The target in this chapter is alkyl hydroperoxide reductase C from Thiobacillus denitrificans, a member of the peroxiredoxin family, which breaks down peroxides. The sequence used here may be one domain of the protein.

Target sequence: MISIGNTVPDVTCEAYLPDGRIEAVSLAHYRGKWLVLFFWPLDFTFVCPTEIRAYSDLSHDFDVSGAVLLGASVDSAHAHRAWVRQGLGAVRFPMLGDVSRALAQGFGVLAESGVAVRATFIINPEGRVVSVAANDLNVGRSARETLRLLHALQSGELTACEWQPGEAFVAAA

The binder is an antibody Fv, a paired heavy-chain and light-chain variable domain, and each chain is numbered sequentially from its first residue.

Starting heavy-chain and light-chain sequences: VH: EVKLVESGGGLVKPGGSLKLSCTASGIDSSYYPRSWVRQIPEKRLEWVASILNKKNTYYPDSVKGRFTISRDNVRNILYLQMSSLRSEDTALYYCARDGSDDYWGQGTLVTVSS VL: DIVMTQAAFSNPVTLGTSASISCRSTKSLRYIVAYNSFYWYLQKPGQSPQLLIYQALFRLSGVPDRFSSSGSGTDFTLRISRVEAEDVGVYYCAQNLNGKITFGGGTKLEIK

Predicted starting complex, target first:
């Protein structure tokens, strides 16, 4: 996996957009904003829809926090469109089609099977990785936990274990 | 029950100062963007301050230098410090929290009059 | 400053029919790929404003599906199908492209 502090790769993918268009998206487009990028292995699978729905439901919370959501899998943007139309339902963030696998390779999340592992990255406005999370297949990701981490990272303060927004910070050593 | 409650409005003379408070209960508003929006009855809405974090505050030119937005994330309170008040500042002042669940208070009236 | 322009009144509509409200900005509100910093609010008589649509496209939770929004860049439209008496109020468009929020002047929805 890409290390904390490393600059994200400059990769361009076609993406299925929330307004229904397919356009090329470069990670460089999002400099100046916080970026939350999460990967799922494949479209049309049983587990990914609940995670994608959870992030989509929080899209406004991320946006008002100065962050942009991106999702990615190795499927094409056209497969993403078909999945949305056939049953996933509207998705309120760009779905990147990492057909070349350059994005998953650059983040170090391309499995030997040729699909991305379930991983979530938080990237600061300068384009550096500040959080990396990955879980076993049987453990769903919490979009609210990602939002909590984002807020903690944006504060620039030390936080206690299990810190929640509104709690006191730990004094610097 | 989610509730935003403004307080601190009242009558003040031109050139005076006033501090508004907005207390949030039933929801965590910490680290969400917060705003103050004012309205003269039957007139348009006018945004007057936003805060993203301690370093990122925003104001329109009409109040910049006179109004200061701040927040206490531990107590879940949003503030608006108003100084050098003018008759044009007379309005109902709403506090708000943006997010997937939009929240607005009922407003507190500020009257600036000789 | 980005100016948001909307007519002060909608065309009057009969209950149960459709209404449309337009808003235009002086500058493109498309701030990054796929995102417009554009919002629709409703203020019902005697109430605080409430957000209906965020990012030009998405209904906030609890907003009825008879509300829909379209547009990108500078021209945006709110559509209300099957208008109900509770939809009466003033509809404001707003932008937040650079952290400085501006509202339109408001469009009052009129029922015949």
């Amino acid at each position: 996996m890409i290390s904390i502090g490393n600059t994200v790769p400059d990769v361009t993918c076609e993406a299925y957009l929330p307004d229904g268009r397919i356009e090329a998206v470069s990670l460089a487009h999002y400099r100046g904003k916080w970026l939350v990028l999460f990967f799922w292995p494949l479209d049309f699978t049983f587990v990914c829809p609940t995670e994608i729905r959870a992030y989509s439901d929080l899209s406004h919370d991320f946006d008002v926090s100065g962050a942009v959501l991106l999702g990615a899998s190795v499927d094409s943007a056209h497969a993403h469109r078909a999945w949305v139309r056939q049953g996933l339902g509207a998705v309120r963030f760009p779905m990147l089609g990492d057909v070349s696998r350059a994005l998953a390779q650059g983040f170090g999340v391309l499995a030997e099977s040729g699909v991305a592992v379930r991983a979530t990255f938080i990237i600061n406005p300068e384009g550096r990785v500040v959080s990396v999370a990955a879980n076993d297949l049987n453990v769903g990701r919490s979009a609210r936990e990602t939002l909590r981490l984002l807020h903690a990272l944006q504060s620039g303060e030390l936080t206690a274990c299990e810190w929640q927004p509104g709690e006191a910070f730990v004094a610097a050593a | 029950e989610v509730k935003l409650v403004e307080s601190g409005g009242g009558l003040v003379k031109p050139g005076g100062s006033l501090k508004l408070s907005c207390t949030a209960s039933g929801i965590d508003s910490s680290y969400y963007p917060r705003s103050w929006v004012r309205q003269i009855p039957e007139k348009r809405l006018e945004w007057v301050a936003s805060i993203l974090n301690k370093k990122n505050t925003y104001y329109p030119d009409s109040v910049k230098g006179r109004f200061t937005i701040s927040r206490d994330n531990v107590r879940n309170i949003l503030y608006l410090q108003m100084s050098s008040l003018r008759s044009e500042d007379t309005a109902l002042y709403y506090c708000a929290r943006d997010g997937s669940d939009d929240y607005w208070g009922q407003g507190t009236l500020v009257t600036v009059s000789s | 400053d980005i100016v948001m322009t909307q007519a002060a009144f909608s065309n009057p509509v009969t209950l149960g029919t459709s209404a449309s409200i337009s808003c235009r900005s002086t500058k493109s509100l498309r701030y990054i790929v796929a995102y417009n910093s554009f919002y629709w609010y409703l203020q019902k008589p005697g109430q605080s404003p409430q957000l209906l649509i965020y990012q030009a496209l998405f209904r906030l939770s609890g907003v009825p599906d008879r509300f829909s929004s379209s547009g990108s860049g500078t021209d945006f439209t709110l559509r209300i199908s099957r208008v109900e008496a509770e939809d009466v109020g003033v509809y404001y468009c707003a932008q937040n492209l650079n952290g400085k929020i501006t509202f339109g002047g408001g469009t009052k929805l009129e029922i015949k």

The site on the target combines several surfaces. One helix offers polar and acidic residues, among them Ser59, His60, Asp61 and Asp63, with the nonpolar Val64 beside them. Strands supply Leu17, Val25, Val68 and Leu69, as well as the acidic Glu23. Loops add Pro18, Asp19, Lys33, Arg92 and Pro94. In the starting model the light-chain covers the strands and loops, largely through CDR-L1 and CDR-L2, while the heavy-chain reaches the helices and the segment around Pro165. Every structure and every binding outcome below is a computed estimate of interface quality, and no experiment stands behind any of them.

The first round combines three mutations: heavy-chain S30K in CDR-H1, heavy-chain K55R in CDR-H2 and light-chain N98D in CDR-L3. Ser30 rests against target Pro165 and its side chain hydrogen-bonds to the backbone of Gly166; the other two residues touch nothing on the target. For S30K, K55R and N98D together, predicted binding to the target is higher, and the triple mutant becomes the parent sequence. None of the three new side chains holds a steady contact, and heavy-chain Asp28 and Tyr31 lose some of theirs, so the contacts do not explain the gain.

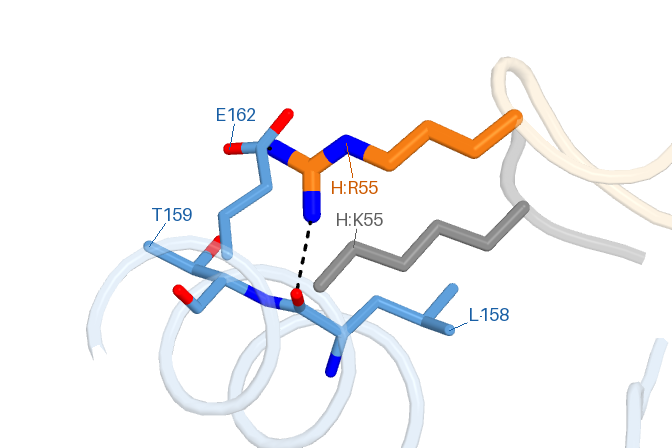
Close-up of heavy-chain K55R near target residues Leu158, Thr159 and Glu162, with the old side chain in gray, the new one in orange and the target's residues in blue. In every panel, a dashed line is a polar contact in that particular model; the discussion ignores those that don't recur across predictions.

The second round pairs light-chain V33P in CDR-L1 with light-chain G99M in CDR-L3. Val33 only grazes target Leu17, Glu23 and Val25, and Gly99 makes no contact. Benchmarked against the parent sequence, the V33P and G99M variant is predicted to rank higher for binding, and it is carried forward. Pro33 now sits firmly against Glu23 and Val25, while Met99 remains clear of the target. A compact nonpolar side chain plausibly suits Val25, though the two mutations are not tested apart.

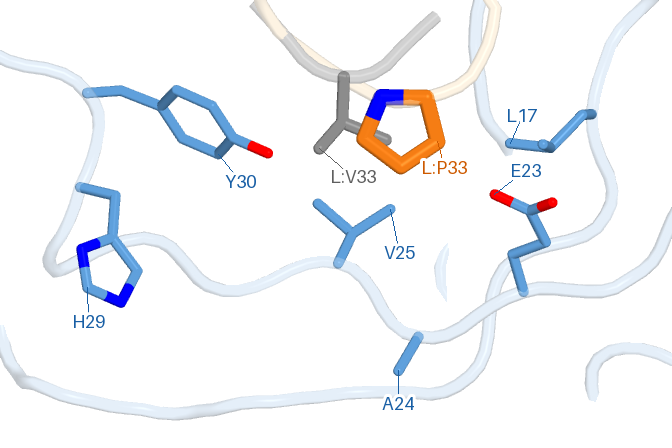
Close-up of light-chain V33P beside target residues Leu17, Glu23 and Val25.

The third round changes two light-chain residues, with Y35E in CDR-L1 and L57M in CDR-L2. Tyr35 lies against target Val68 and Pro94, and its side chain hydrogen-bonds to the backbone of Leu69; Leu57 covers Pro18 and Asp19. In comparison to the parent sequence, the binder carrying Y35E and L57M shows a predicted loss of affinity for the target, and the parent stays. Glu35 keeps only Pro94, whereas Met57 keeps both of its neighbors. A likely reason is that a charged side chain is a poor match for this largely nonpolar patch.

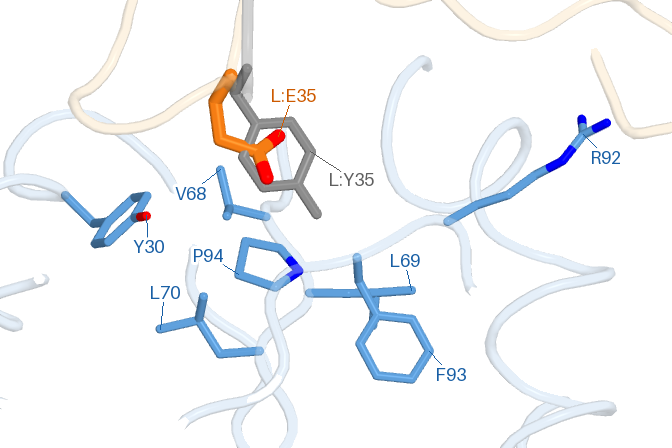
Close-up of light-chain Y35E beside target residues Val68, Leu69 and Pro94.

The fourth round brings together heavy-chain P33Y in CDR-H1, heavy-chain N56Y in CDR-H2 and light-chain F58L in CDR-L2. Pro33 rests on target Val64, Asn56 brushes Gln154, and Phe58 covers Pro18 and Arg92. Should the binder carry all three, its affinity for the target is predicted to fall sharply, so the parent sequence is kept. The modelled pose shifts: Tyr33 scarcely meets Val64, Tyr56 meets nothing, and heavy-chain Ser100 loses its hydrogen bonds to Asp61. Leu58 holds both of its contacts. The added bulk of the two tyrosines may be hard to accommodate, but the round cannot say which mutation matters.

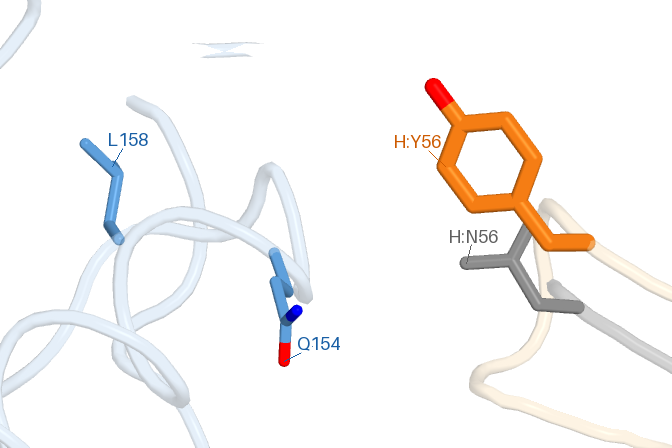
Close-up of heavy-chain N56Y near target residues Gln154 and Leu158.

The fifth round joins heavy-chain T57I in CDR-H2 to light-chain A34G in CDR-L1. Thr57 has no contact with the target, and Ala34 sits against Leu17. For T57I with A34G, predicted binding to the target is higher, and the pair enters the parent sequence. Ile57 still touches nothing, and Gly34 makes only light contact with Leu17, Pro18 and Pro94. Elsewhere, heavy-chain Tyr32 gains a hydrogen bond to Asp61. The smaller residue at light-chain 34 may ease the fit of the loop, but this is a tentative reading.

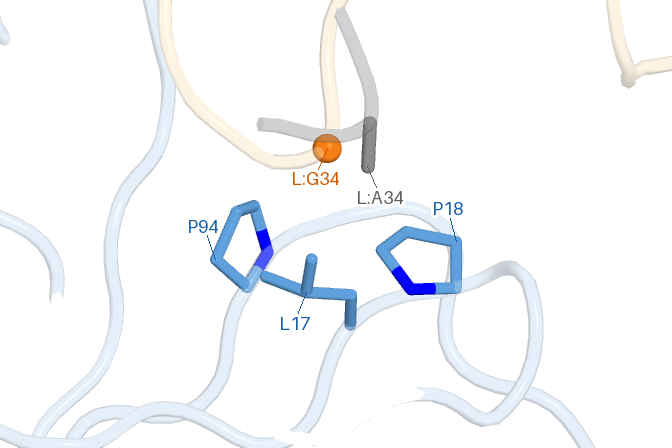
Close-up of light-chain A34G beside target residues Leu17, Pro18 and Pro94.

The sixth round tests heavy-chain D101E in CDR-H3 and light-chain N36K in CDR-L1, at two positions that do not touch the target. In this pairing, the variant is predicted to rank lower for binding than the parent sequence, which therefore stands. Glu101 remains out of contact, and Lys36 only skims Asp19, despite their opposite charges. The heavy-chain loses the Tyr32 hydrogen bond to Asp61 and the Gly99 backbone hydrogen bond to His60, while Ser100 gains one to the backbone of Asp57. The lost polar contacts may outweigh the new ones.

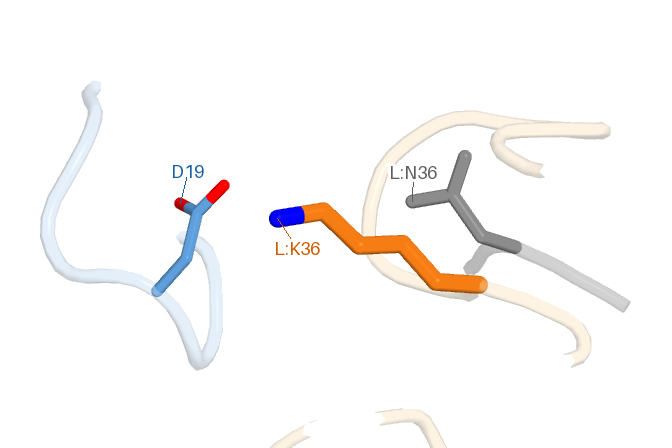
Close-up of light-chain N36K near target residue Asp19.

The seventh round carries heavy-chain P33R in CDR-H1 with light-chain Q55L and R59Y in CDR-L2. Pro33 rests on target Val64, Gln55 packs on Asp63 and hydrogen-bonds to it, and Arg59 forms a backbone hydrogen bond to Arg92. In comparison to the parent sequence, the binder carrying P33R, Q55L and R59Y shows essentially no predicted change in affinity for the target, and it is not adopted. Arg33 keeps Val64, Leu55 keeps its packing on Asp63 but not the hydrogen bond, and Tyr59 just reaches Arg92. Heavy-chain Tyr31 gains Arg148 and a hydrogen bond to Gln164 as Tyr32 loses its bond to Asp61, so gains and losses may roughly cancel.

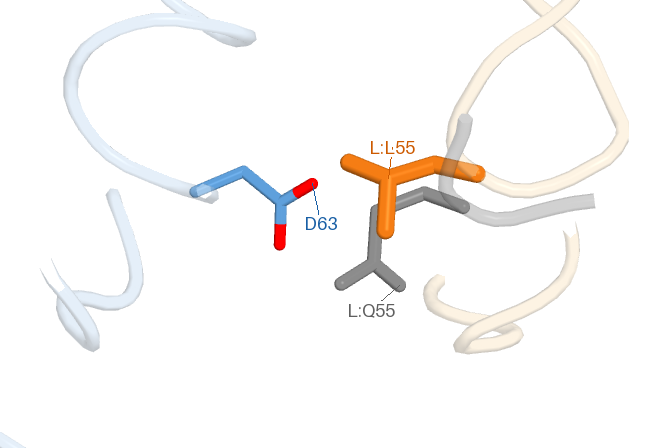
Close-up of light-chain Q55L beside target residue Asp63.

The eighth round combines heavy-chain D98H in CDR-H3 with light-chain I32V in CDR-L1. Asp98 lies against target Val64, and Ile32 against Val25 and Val68. Should the binder carry D98H and I32V, its affinity for the target is predicted to hold about steady, and the parent sequence remains in place. His98 keeps Val64, while Val32 turns up against Tyr30 instead of the two valines. Isoleucine and valine are both nonpolar and close in size, which fits a small effect.

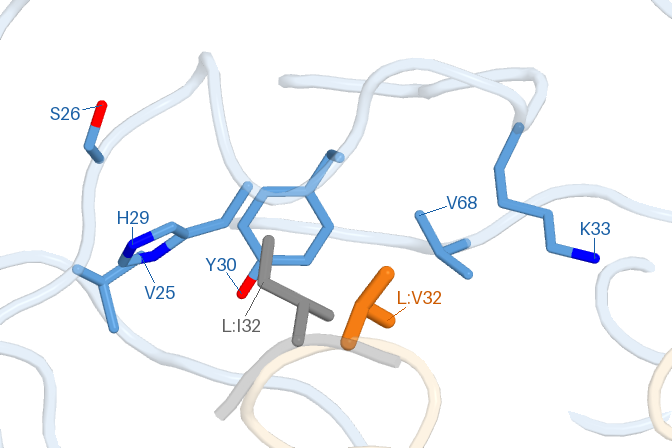
Close-up of light-chain I32V among target residues Val25, Tyr30 and Val68.

The ninth round sets heavy-chain Y31V in CDR-H1 beside light-chain G34L in CDR-L1. Tyr31 packs on target His151 and forms a backbone hydrogen bond to it; Gly34 lightly touches Leu17, Pro18 and Pro94. For Y31V with G34L, predicted binding to the target is far lower, and the parent sequence is retained. Val31 loses His151 altogether. Leu34 packs more fully on Leu17 and Pro94, yet heavy-chain Pro33 leaves Val64 and Tyr32 loses its hydrogen bond to Asp61. The smaller, non-aromatic valine probably covers too little of the helix, although G34L may share the blame.

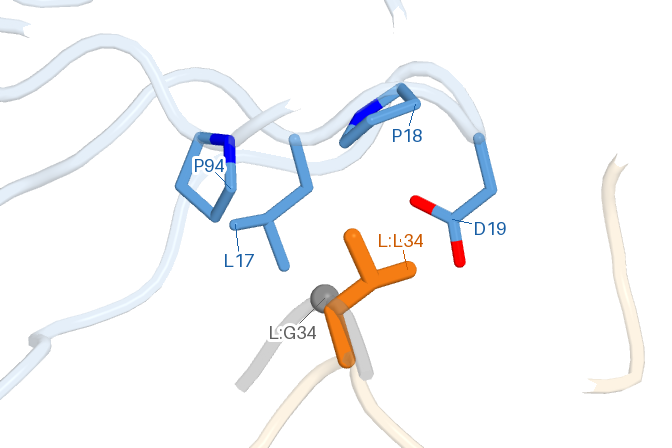
Close-up of light-chain G34L beside target residues Leu17, Pro18 and Pro94.

The tenth round pairs heavy-chain Y32F in CDR-H1 with light-chain S37Y in CDR-L1. Tyr32 packs on target Asp61 and hydrogen-bonds to it, while Ser37 has no contact. Benchmarked against the parent sequence, the Y32F and S37Y variant is predicted to rank higher for binding, and it becomes the new parent. Phe32 gives up the hydrogen bond but now packs on Asp61, Val64 and His151. Tyr37 lies against Lys33, light-chain Leu51 reaches His60, and light-chain Leu97 forms a backbone hydrogen bond to Lys33. Added aromatic surface on both chains is a plausible cause, with the two contributions unresolved.

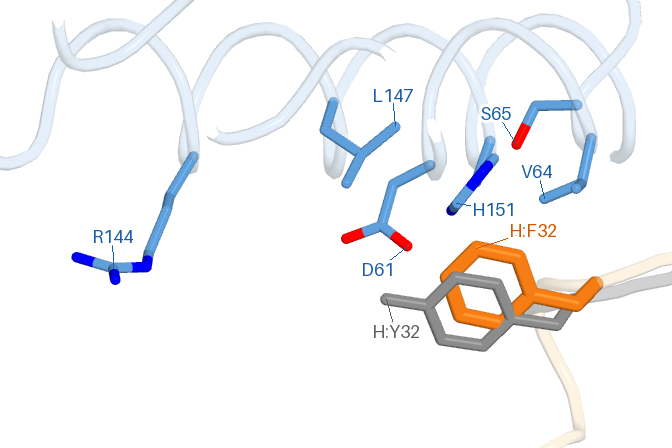
Close-up of heavy-chain Y32F beside target residues Asp61, Val64 and His151.

The eleventh round makes three mutations: heavy-chain R55L in CDR-H2, light-chain Y37I in CDR-L1 and light-chain Y54F in the framework. Arg55 touches nothing, and Tyr37 covers target Lys33. Tyr54 packs on Ser59 and His60, and its side chain hydrogen-bonds to Ser59, Arg92 and the backbone of His60. In comparison to the parent sequence, the binder carrying the three shows a large predicted loss of affinity for the target, and the parent is unchanged. Ile37 still meets Lys33, and Phe54 still packs on the helix but has lost every hydrogen bond. The missing hydroxyl group is a likely contributor, though the round does not isolate it.

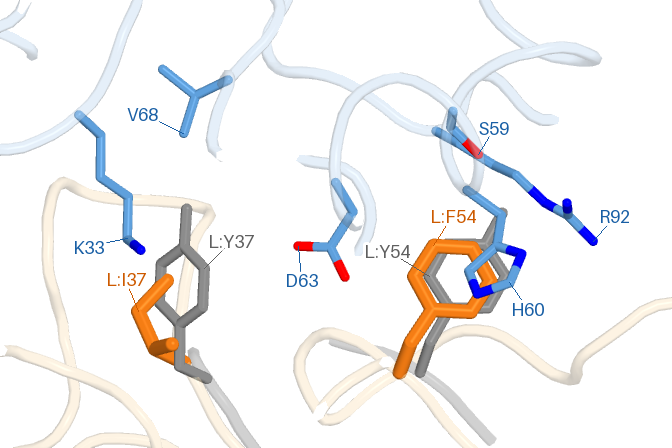
Close-up of light-chain Y54F and Y37I near target residues Lys33, Ser59, His60 and Arg92.

The twelfth round includes heavy-chain F32Y, which restores the earlier tyrosine in CDR-H1, with heavy-chain K54P in CDR-H2 and light-chain L60M in CDR-L2. Phe32 packs on target Asp61, Val64 and His151, Lys54 is free of contacts, and Leu60 sits on His60. Should the binder carry F32Y, K54P and L60M, its affinity for the target is predicted to stay about level, so the parent sequence is kept. Tyr32 touches Asp61 and Val64 only lightly, Pro54 makes no contact, and Met60 holds His60. Phenylalanine and tyrosine are both large and aromatic, which may be why so little changes.

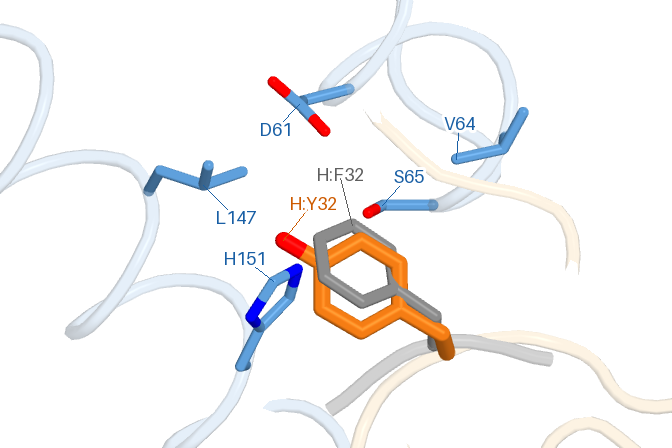
Close-up of heavy-chain F32Y beside target residues Asp61, Val64 and His151.

The thirteenth round joins heavy-chain L52I in CDR-H2 to light-chain Y35M and Y39A in CDR-L1. Leu52 brushes target Gln154. Tyr35 covers Val68, Leu69 and Pro94 and hydrogen-bonds to the backbone of Leu69, while Tyr39 packs on Asp63 and hydrogen-bonds to it. For L52I, Y35M and Y39A, predicted binding to the target is lower, and the parent sequence stays. The modelled pose shifts: Met35 retains only Pro94, Ala39 reaches nothing, and Ile52 moves onto Ser65. Losing two tyrosines, with their size and hydrogen bonds, is the likeliest reason.

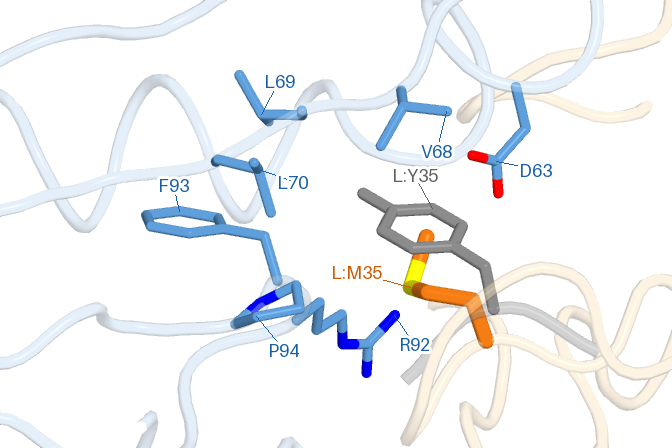
Close-up of light-chain Y35M beside target residues Val68, Leu69 and Pro94.

The fourteenth round unites heavy-chain R97N in CDR-H3 with light-chain Y39K in CDR-L1 and L57H in CDR-L2. Arg97 is out of contact, Tyr39 packs on and hydrogen-bonds to target Asp63, and Leu57 covers Pro18 and Asp19. Benchmarked against the parent sequence, the R97N, Y39K and L57H variant is predicted to rank lower for binding and is set aside. Lys39 makes only slight contact around Asp63, His57 makes none, and heavy-chain Phe32 loses Asp61 and His151. Lysine's positive charge evidently does not make up for the lost tyrosine contacts in this model.

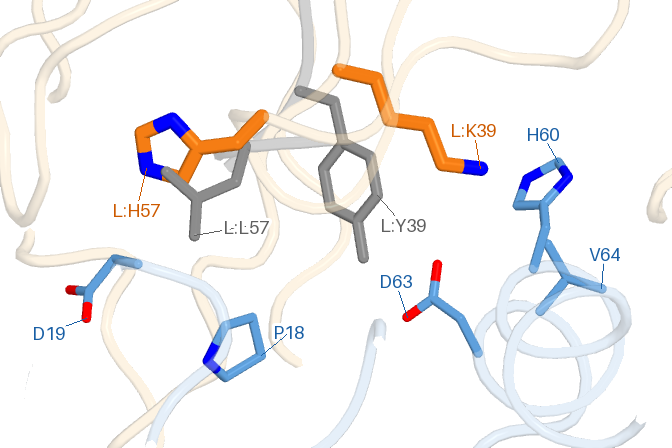
Close-up of light-chain Y39K and L57H near target residues Pro18, Asp19 and Asp63.

The fifteenth round places light-chain Y37D in CDR-L1 alongside light-chain Q55K in CDR-L2. Tyr37 lies on target Lys33, and Gln55 packs on Asp63 and hydrogen-bonds to it. In comparison to the parent sequence, the binder carrying Y37D and Q55K shows a severe predicted loss of affinity for the target, and the parent holds. Lys55 forms a salt bridge with Asp63, but Asp37 has no contact with Lys33, and the shifted pose costs heavy-chain Phe32 and Pro33 their contacts with the helix. The shorter aspartate probably cannot replace the broad tyrosine, and one new salt bridge does not compensate.

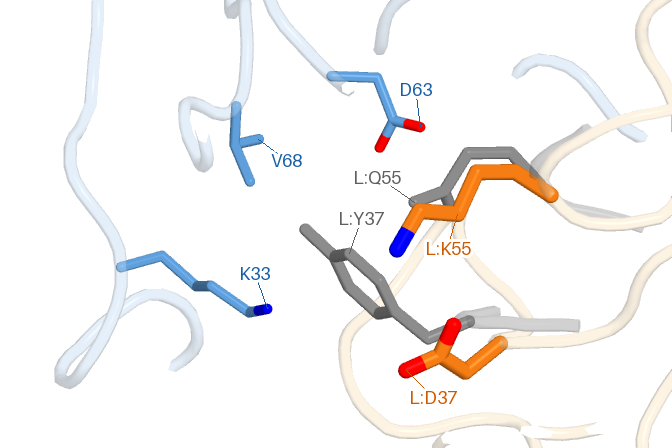
Close-up of light-chain Q55K and Y37D near target residues Lys33 and Asp63.

The sixteenth round alters two neighbors in CDR-L1, with light-chain P33L and G34V. Pro33 packs on target Leu17, Glu23 and Val25, and Gly34 lightly touches Leu17, Pro18 and Pro94. Should the binder carry P33L and G34V, its affinity for the target is predicted to fall, and the parent sequence is again retained. Leu33 only skims Arg21, Glu23 and Ala24, whereas Val34 packs on Leu17 and Pro94. Heavy-chain Phe32 and Pro33 lose contacts with the helix. The extra bulk in this loop may disturb the fit across both chains.

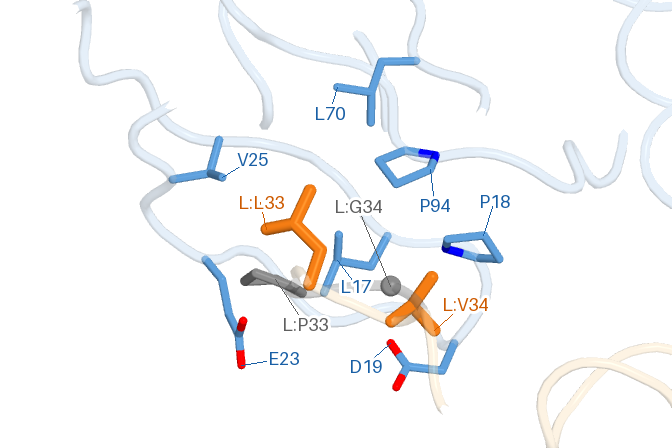
Close-up of light-chain P33L and G34V beside target residues Leu17, Glu23, Val25 and Pro94.

The best design overall is therefore the parent established in the tenth round. It carries heavy-chain S30K, Y32F, K55R and T57I, and light-chain V33P, A34G, S37Y, N98D and G99M. It is predicted to bind far better than the starting design, through an interface modelled with confidence.

Final heavy-chain and light-chain sequences: VH: EVKLVESGGGLVKPGGSLKLSCTASGIDSKYFPRSWVRQIPEKRLEWVASILNKRNIYYPDSVKGRFTISRDNVRNILYLQMSSLRSEDTALYYCARDGSDDYWGQGTLVTVSS VL: DIVMTQAAFSNPVTLGTSASISCRSTKSLRYIPGYNYFYWYLQKPGQSPQLLIYQALFRLSGVPDRFSSSGSGTDFTLRISRVEAEDVGVYYCAQNLDMKITFGGGTKLEIK

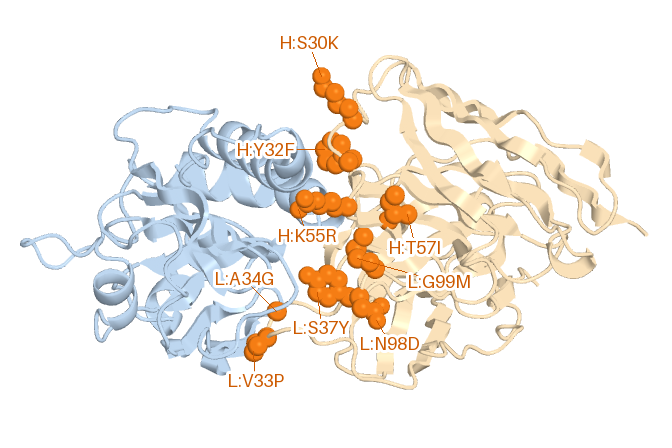
The whole final complex, with the target in pale blue, the binder in pale orange and the side chains that differ from the start as orange spheres.

Taken together, the predictions favor a binder whose light-chain carries most of the interface. Tyrosine is favored at light-chain 35, against Val68, Leu69 and Pro94, and at light-chain 39, against Asp63: each of the two replacements tried at either position falls in a losing round. Tyrosine also looks best at light-chain 37, over Lys33, and at light-chain 54, where its hydroxyl group serves Ser59, His60 and Arg92. At light-chain 57, leucine over Pro18 and Asp19 is the safer choice, although its replacements are never tested alone. A polar glutamine at light-chain 55 suits Asp63, but leucine is tolerated there in one mixed round.

Compact residues are favored where CDR-L1 turns past the strands, with proline at light-chain 33 and glycine at 34. Larger side chains at 34 gain contacts and still appear only in losing rounds. On the heavy-chain, an aromatic residue at position 32 suits the helix around Asp61, Val64 and His151, with phenylalanine and tyrosine nearly interchangeable. Tyrosine at position 31 is worth keeping for His151, and position 33 appears to accept proline or arginine more readily than tyrosine.

What to avoid, on these predictions, is putting charge in place of the light-chain tyrosines, adding bulk at light-chain 34, or trading broad contact for a single salt bridge. Because most mutations are tested in combination, these preferences remain provisional. Several gains also arrive with residues that never touch the target, so contacts alone do not account for everything the predictions reward.